# Tuning a nanobody against diaminobutyrate-2-oxoglutarate aminotransferase

The target is a protein from Gammaproteobacteria listed as diaminobutyrate-2-oxoglutarate aminotransferase, possibly one domain of it: MHTCEDLIRVFNALFLNTEATELEGGGVEPIYQPSTGAGRAHKIVFTSDYFSSGLHEVAHWCLAGKERRKQIDFGYWYNPDGRTAVQQQEFERVEVKPQAIEWFFSKSVGIKFRVSADNLQNDLGASVAFKRAVYTQTLAYIQNGLPTRAARFSEALREFYRKAPLSNENFSYSDL

The binder starts as this 112-residue nanobody: EVQLVESGGGLVQAGGSLRLSCVASGITLSRLLMAWYRQPPGNERDWVATILFRIIQYADSVKGRFTVSRDNAKNTLYLQMNSLEPEDTATYYCWDFDNKIWGQGTLVTVSS

The site is mostly helical, running from target Asp6 to Leu14 and taking in Arg152, Ala156, Glu159 and Phe160. Loop residues Leu16, Asn17, Thr18 and Arg162 complete it. Residues are numbered sequentially along each chain, with no antibody scheme.

None of these nanobodies has been made or assayed, so every structure and outcome is a prediction. Each step tries one swap on the parent, the best design up to that point.

## Ile55Phe

Does an aromatic ring suit position 55? In CDR2 of the binder, Ile55 rests against target Val10 and Ala156.

Ile55Phe is predicted to be severely damaging. The complex no longer has a reliable pose, perhaps because a rigid ring cannot settle between these helices as isoleucine does.

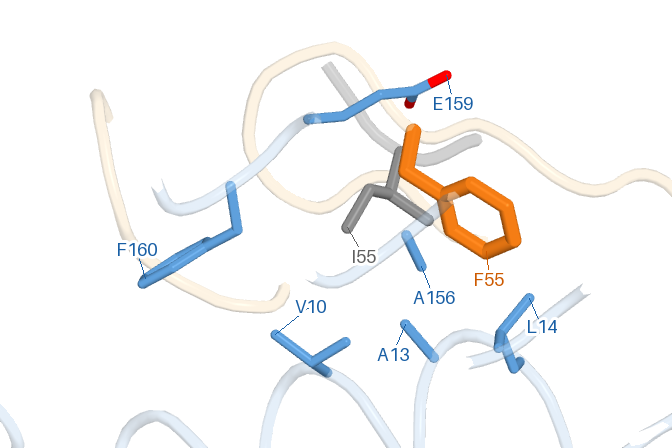
Ile55Phe near target Val10 and Ala156, with the old side chain in gray, the new one in orange and target residues in blue. These views use one predicted model apiece and draw its polar contacts as dashes; the text goes by what most predictions agree on, which may be fewer bonds.

## Gln57Trp

What happens when tryptophan replaces a polar contact? The binder's Gln57, also in CDR2, lies against target Leu14 and hydrogen-bonds to Arg152.

The variant is expected to be a much weaker binder, and its placement becomes uncertain. Tryptophan adds bulk and lacks glutamine's hydrogen-bond-accepting oxygen, either of which could be responsible.

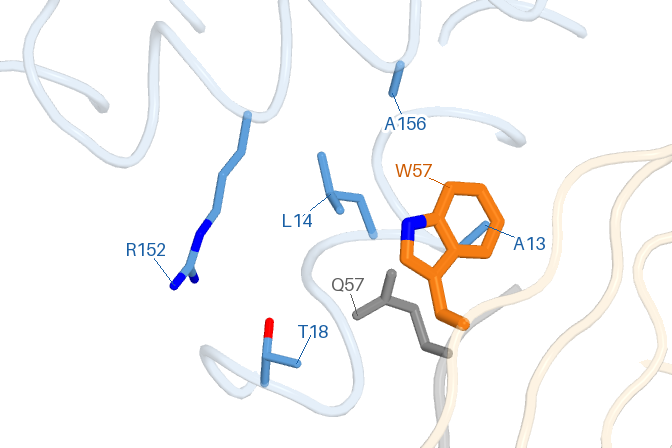
Gln57Trp with target Leu14 and Arg152.

## Ile56Pro

Can the position between those two take a proline? Binder Ile56 makes no lasting contact with the target.

The prediction is that Ile56Pro does heavy damage, leaving no dependable binding geometry. Proline restricts the backbone and removes an amide hydrogen, so it may distort the stretch that presents Ile55 and Gln57.

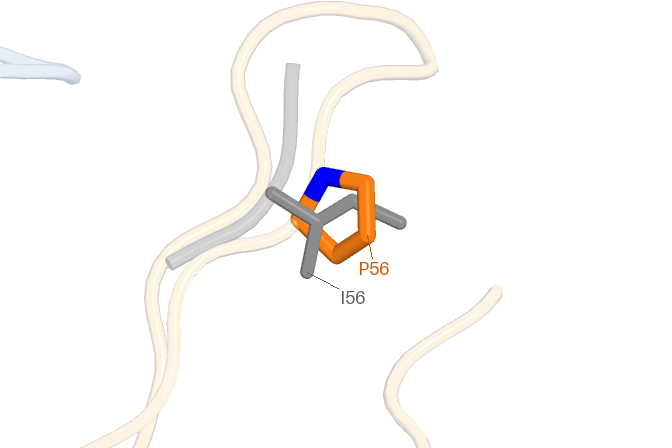
Ile56Pro laid onto the parent's pose, with no target residue close enough to draw.

## Leu29Ile

Does moving a branch point in CDR1 matter? The binder's Leu29 has no consistent partner on the target.

Leu29Ile is predicted to be advantageous and becomes the parent. Isoleucine stays clear of the target too, so contacts do not explain the gain, though an effect on loop shape is possible.

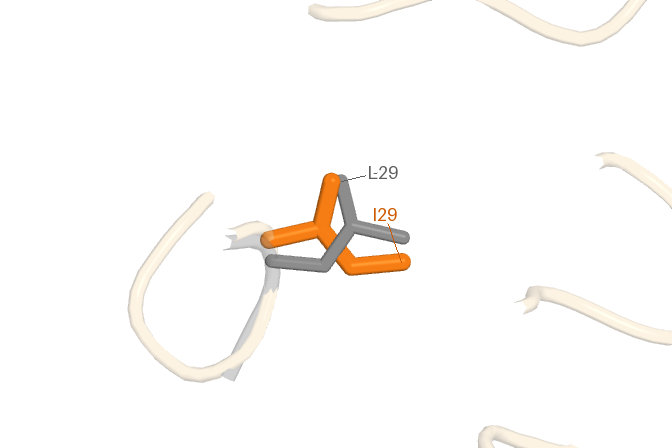
Leu29Ile, with no target residue within drawing range.

## Asp98Lys

How does CDR3 respond to a reversed charge? Binder Asp98 sits against target Arg9 and forms a salt bridge with it.

A far weaker binder is expected, and no trustworthy pose emerges. Lysine would replace an attraction to Arg9 with a repulsion, a likely cause of the loss.

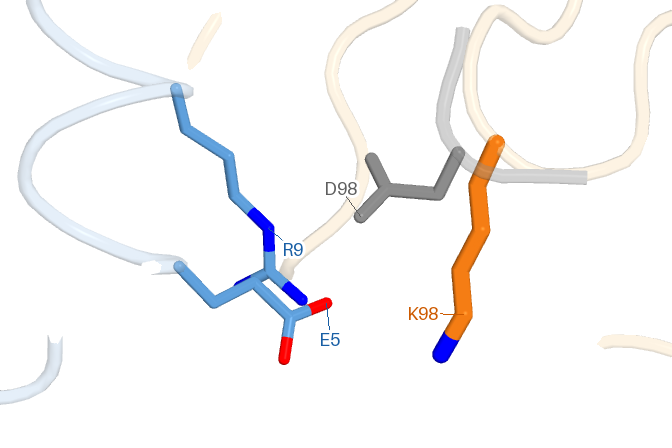
Asp98Lys with target Glu5 and Arg9.

## Leu33Tyr

What would a larger, hydrogen-bonding side chain do at position 33? Leu33, in the binder's CDR1, covers target Asn12 and Ala13.

This swap is predicted to be highly damaging. Yet tyrosine keeps both contacts, reaches Arg9 and hydrogen-bonds to the backbone of Asn12 and Ala13, while the backbone of binder Arg31 gains a hydrogen bond to Arg9. These contacts do not account for the result, and they show that extra interactions need not mean a better fit.

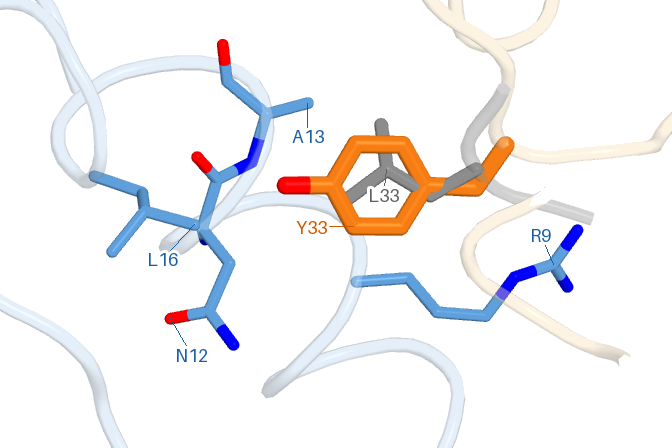
Leu33Tyr among target Arg9, Asn12, Ala13 and Leu16.

## Asp98Ser

Is a small, neutral group an option at position 98? The parent still has Asp98 paired with target Arg9.

Asp98Ser is expected to bind much more weakly. Serine only grazes Arg9, and the salt bridge is gone. Taken with the lysine result, this suggests that the negative charge itself matters.

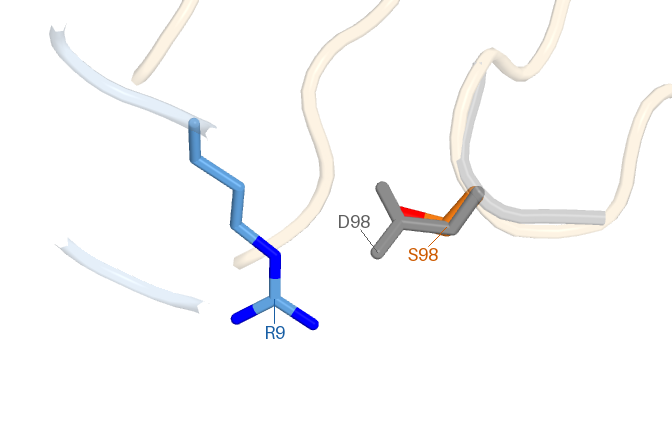
Asp98Ser opposite target Arg9.

## Phe97Asn

What comes of trading a CDR3 ring for a small amide? The binder's Phe97 leans on Leu16 in a target loop.

The trade is predicted to be advantageous, and Asn97 joins Ile29 in the parent. Asparagine only brushes target Asn12 and Leu16, so added contact is not the explanation. This spot may simply suit a small, neutral polar group better than a bulky hydrophobic one.

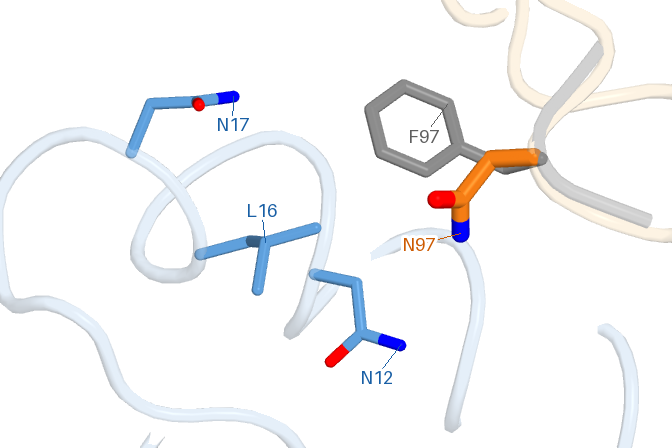
Phe97Asn beside target Asn12, Leu16 and Asn17.

## Arg31Lys

Are the two basic residues interchangeable here? Binder Arg31, in CDR1, forms a salt bridge with target Asp6 in the starting design, but in this parent it only skims Asp6 and Arg9.

Arg31Lys is predicted to be tolerated, with no clear change, so the parent keeps arginine. Lysine retains a faint contact with Arg9. It preserves the charge, and there is probably little close packing to disturb.

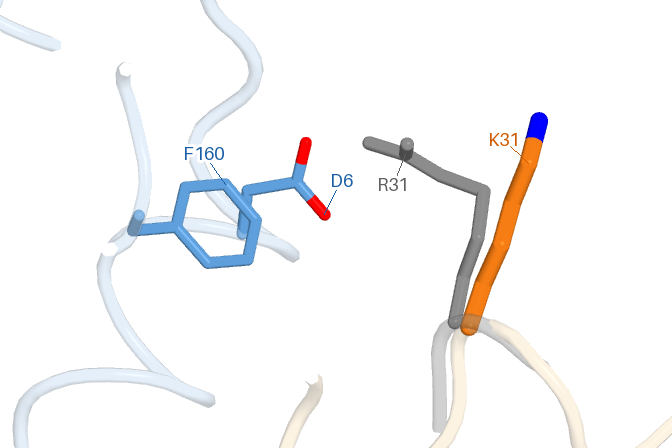
Arg31Lys with target Asp6 and Phe160.

## Leu32Val

How does shortening the next residue play out? The binder's Leu32 makes only glancing contact with target Arg9.

Valine here is expected to give a weaker binder. It has no sustained contact with the target. So little is lost directly that the cause may lie in how the residue supports CDR1.

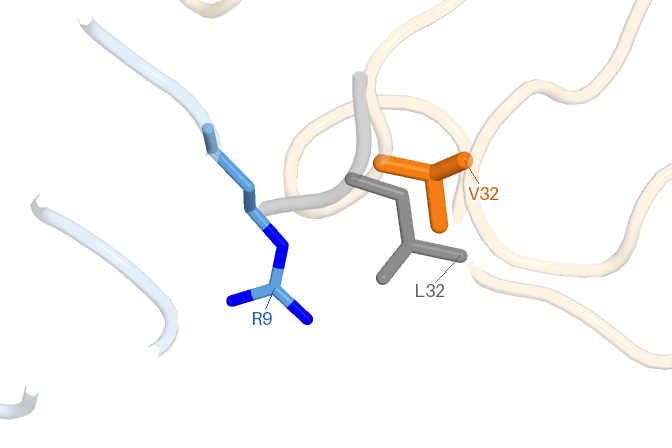
Leu32Val near target Arg9.

## Leu33Thr

What about a smaller side chain at position 33? Binder Leu33 still lies over target Asn12 and Ala13.

Leu33Thr is predicted to be damaging, though less so than tyrosine. Threonine just reaches Arg9 and Ala13, and the hydrogen bond from the binder's framework Tyr37 to target Asn17 disappears. With larger and smaller polar replacements both losing ground, leucine's size and nonpolar character seem well matched to this patch.

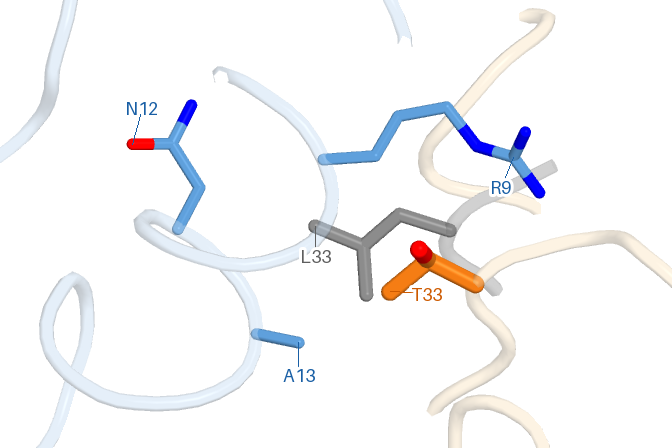
Leu33Thr with target Arg9, Asn12 and Ala13.

## Ile55Trp

How does tryptophan fare at position 55? In the current parent, binder Ile55 nestles among target Val10, Leu14 and Ala156.

The swap is predicted to be very damaging, with no convincing placement on the target. Both aromatics now have the same outcome, which suggests that this hydrophobic space needs a compact side chain.

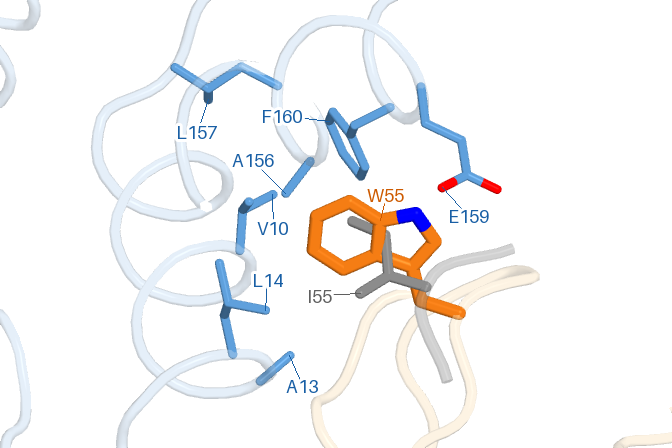
Ile55Trp with target residues including Val10, Leu14 and Ala156.

## Asn97Asp

What does a negative charge do at position 97? The binder's Asn97 lightly touches target Asn12 and Leu16.

Asn97Asp is expected to be a weaker binder. Aspartate makes the same light contacts with nearly the same shape, which points to its charge. Neither target residue offers a positive partner to offset the cost of shedding water.

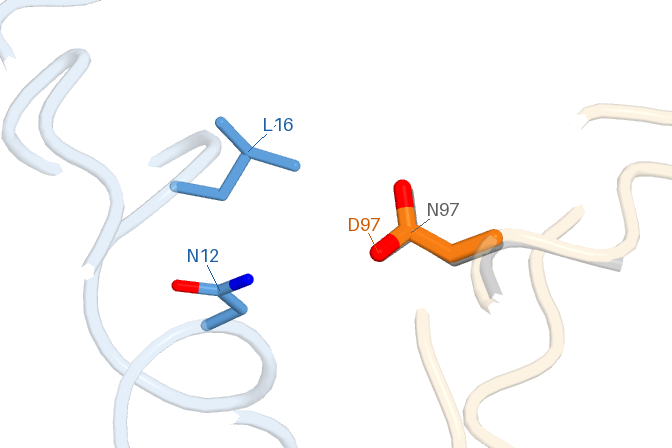
Asn97Asp beside target Asn12 and Leu16.

## Leu52Ile

Can an isomer stand in for leucine in CDR2? Binder Leu52 is wedged among target Arg9, Val10, Ala13 and Phe160.

Leu52Ile is predicted to be severely damaging, and the pose becomes unreliable. The two side chains have the same size, so shape is the likely issue: isoleucine branches nearer the backbone and may not fill the hollow in the same way.

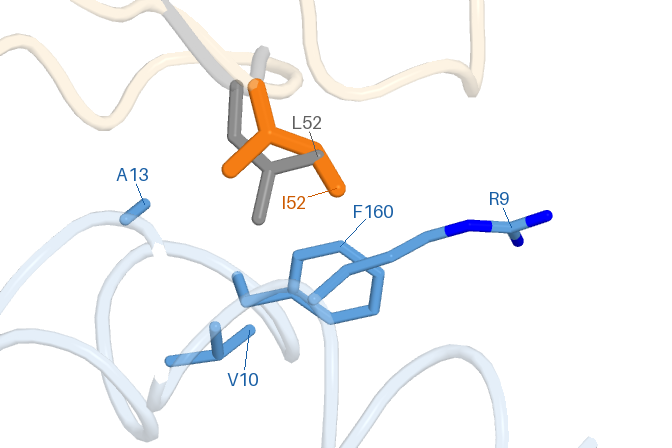
Leu52Ile among target Arg9, Val10, Ala13 and Phe160.

## Phe53Val

What follows when valine replaces a CDR2 ring? The binder's Phe53 rests against target Phe160.

The variant is expected to be a stronger binder, and Val53 is kept. Valine maintains the contact with Phe160. Next door, binder Arg54 gives up a salt bridge with target Glu159 and moves against Arg162. That exchange does not obviously explain the gain, but the smaller side chain may let the loop seat more comfortably.

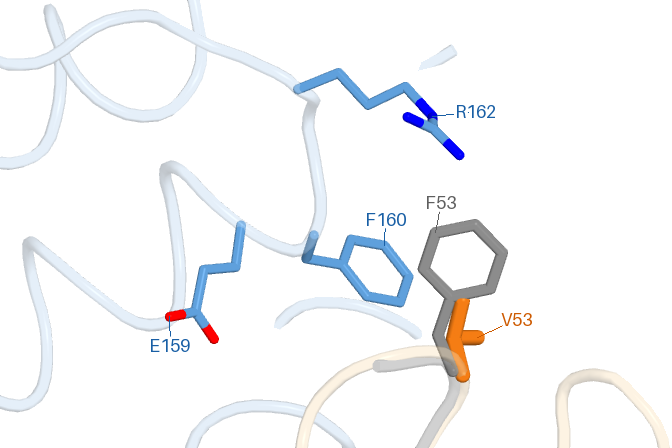
Phe53Val with target Glu159, Phe160 and Arg162.

## The design with Leu29Ile/Phe53Val/Phe97Asn

The best design overall carries Leu29Ile/Phe53Val/Phe97Asn. It is expected to be a much stronger binder than the starting nanobody, and its interface is modelled with confidence.

Its sequence is: EVQLVESGGGLVQAGGSLRLSCVASGITISRLLMAWYRQPPGNERDWVATILVRIIQYADSVKGRFTVSRDNAKNTLYLQMNSLEPEDTATYYCWDNDNKIWGQGTLVTVSS

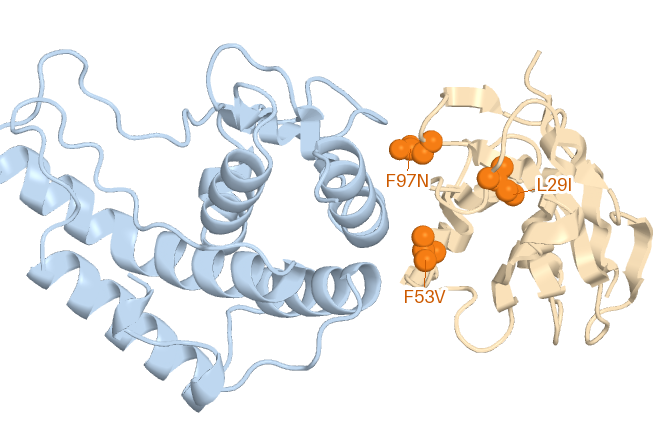
The final complex, with the target in pale blue, the binder in pale orange and the changed side chains as orange spheres.

## What this target wants

The predictions favor compact aliphatic side chains against the target's helices. Binder Leu52 and Ile55 meet the patch around Val10 and Phe160, Val53 adds contact with Phe160, and Leu33 covers Asn12 and Ala13. Aromatics at 33 and 55 are disfavored, as are threonine at 33 and even isoleucine at 52.

Around that core, the predictions favor an acid at binder position 98 to pair with target Arg9, and glutamine at 57 to hydrogen-bond with Arg152. Position 31 takes either arginine or lysine, and in the final model Arg31 bridges to Asp6. Position 97 does best with neutral asparagine.

Other final contacts come from binder residues that were never swapped, so their preferences are unknown. Tyr37 and Trp47 meet the target's Asn17 loop, Thr50 touches Ala13, and Arg54 hydrogen-bonds to the backbone of Glu159 and Phe160 despite the like charge of nearby Arg162.

Residues with little or no target contact count as well. The predictions favor isoleucine at binder position 29, leucine over valine at 32, and keeping proline out of 56.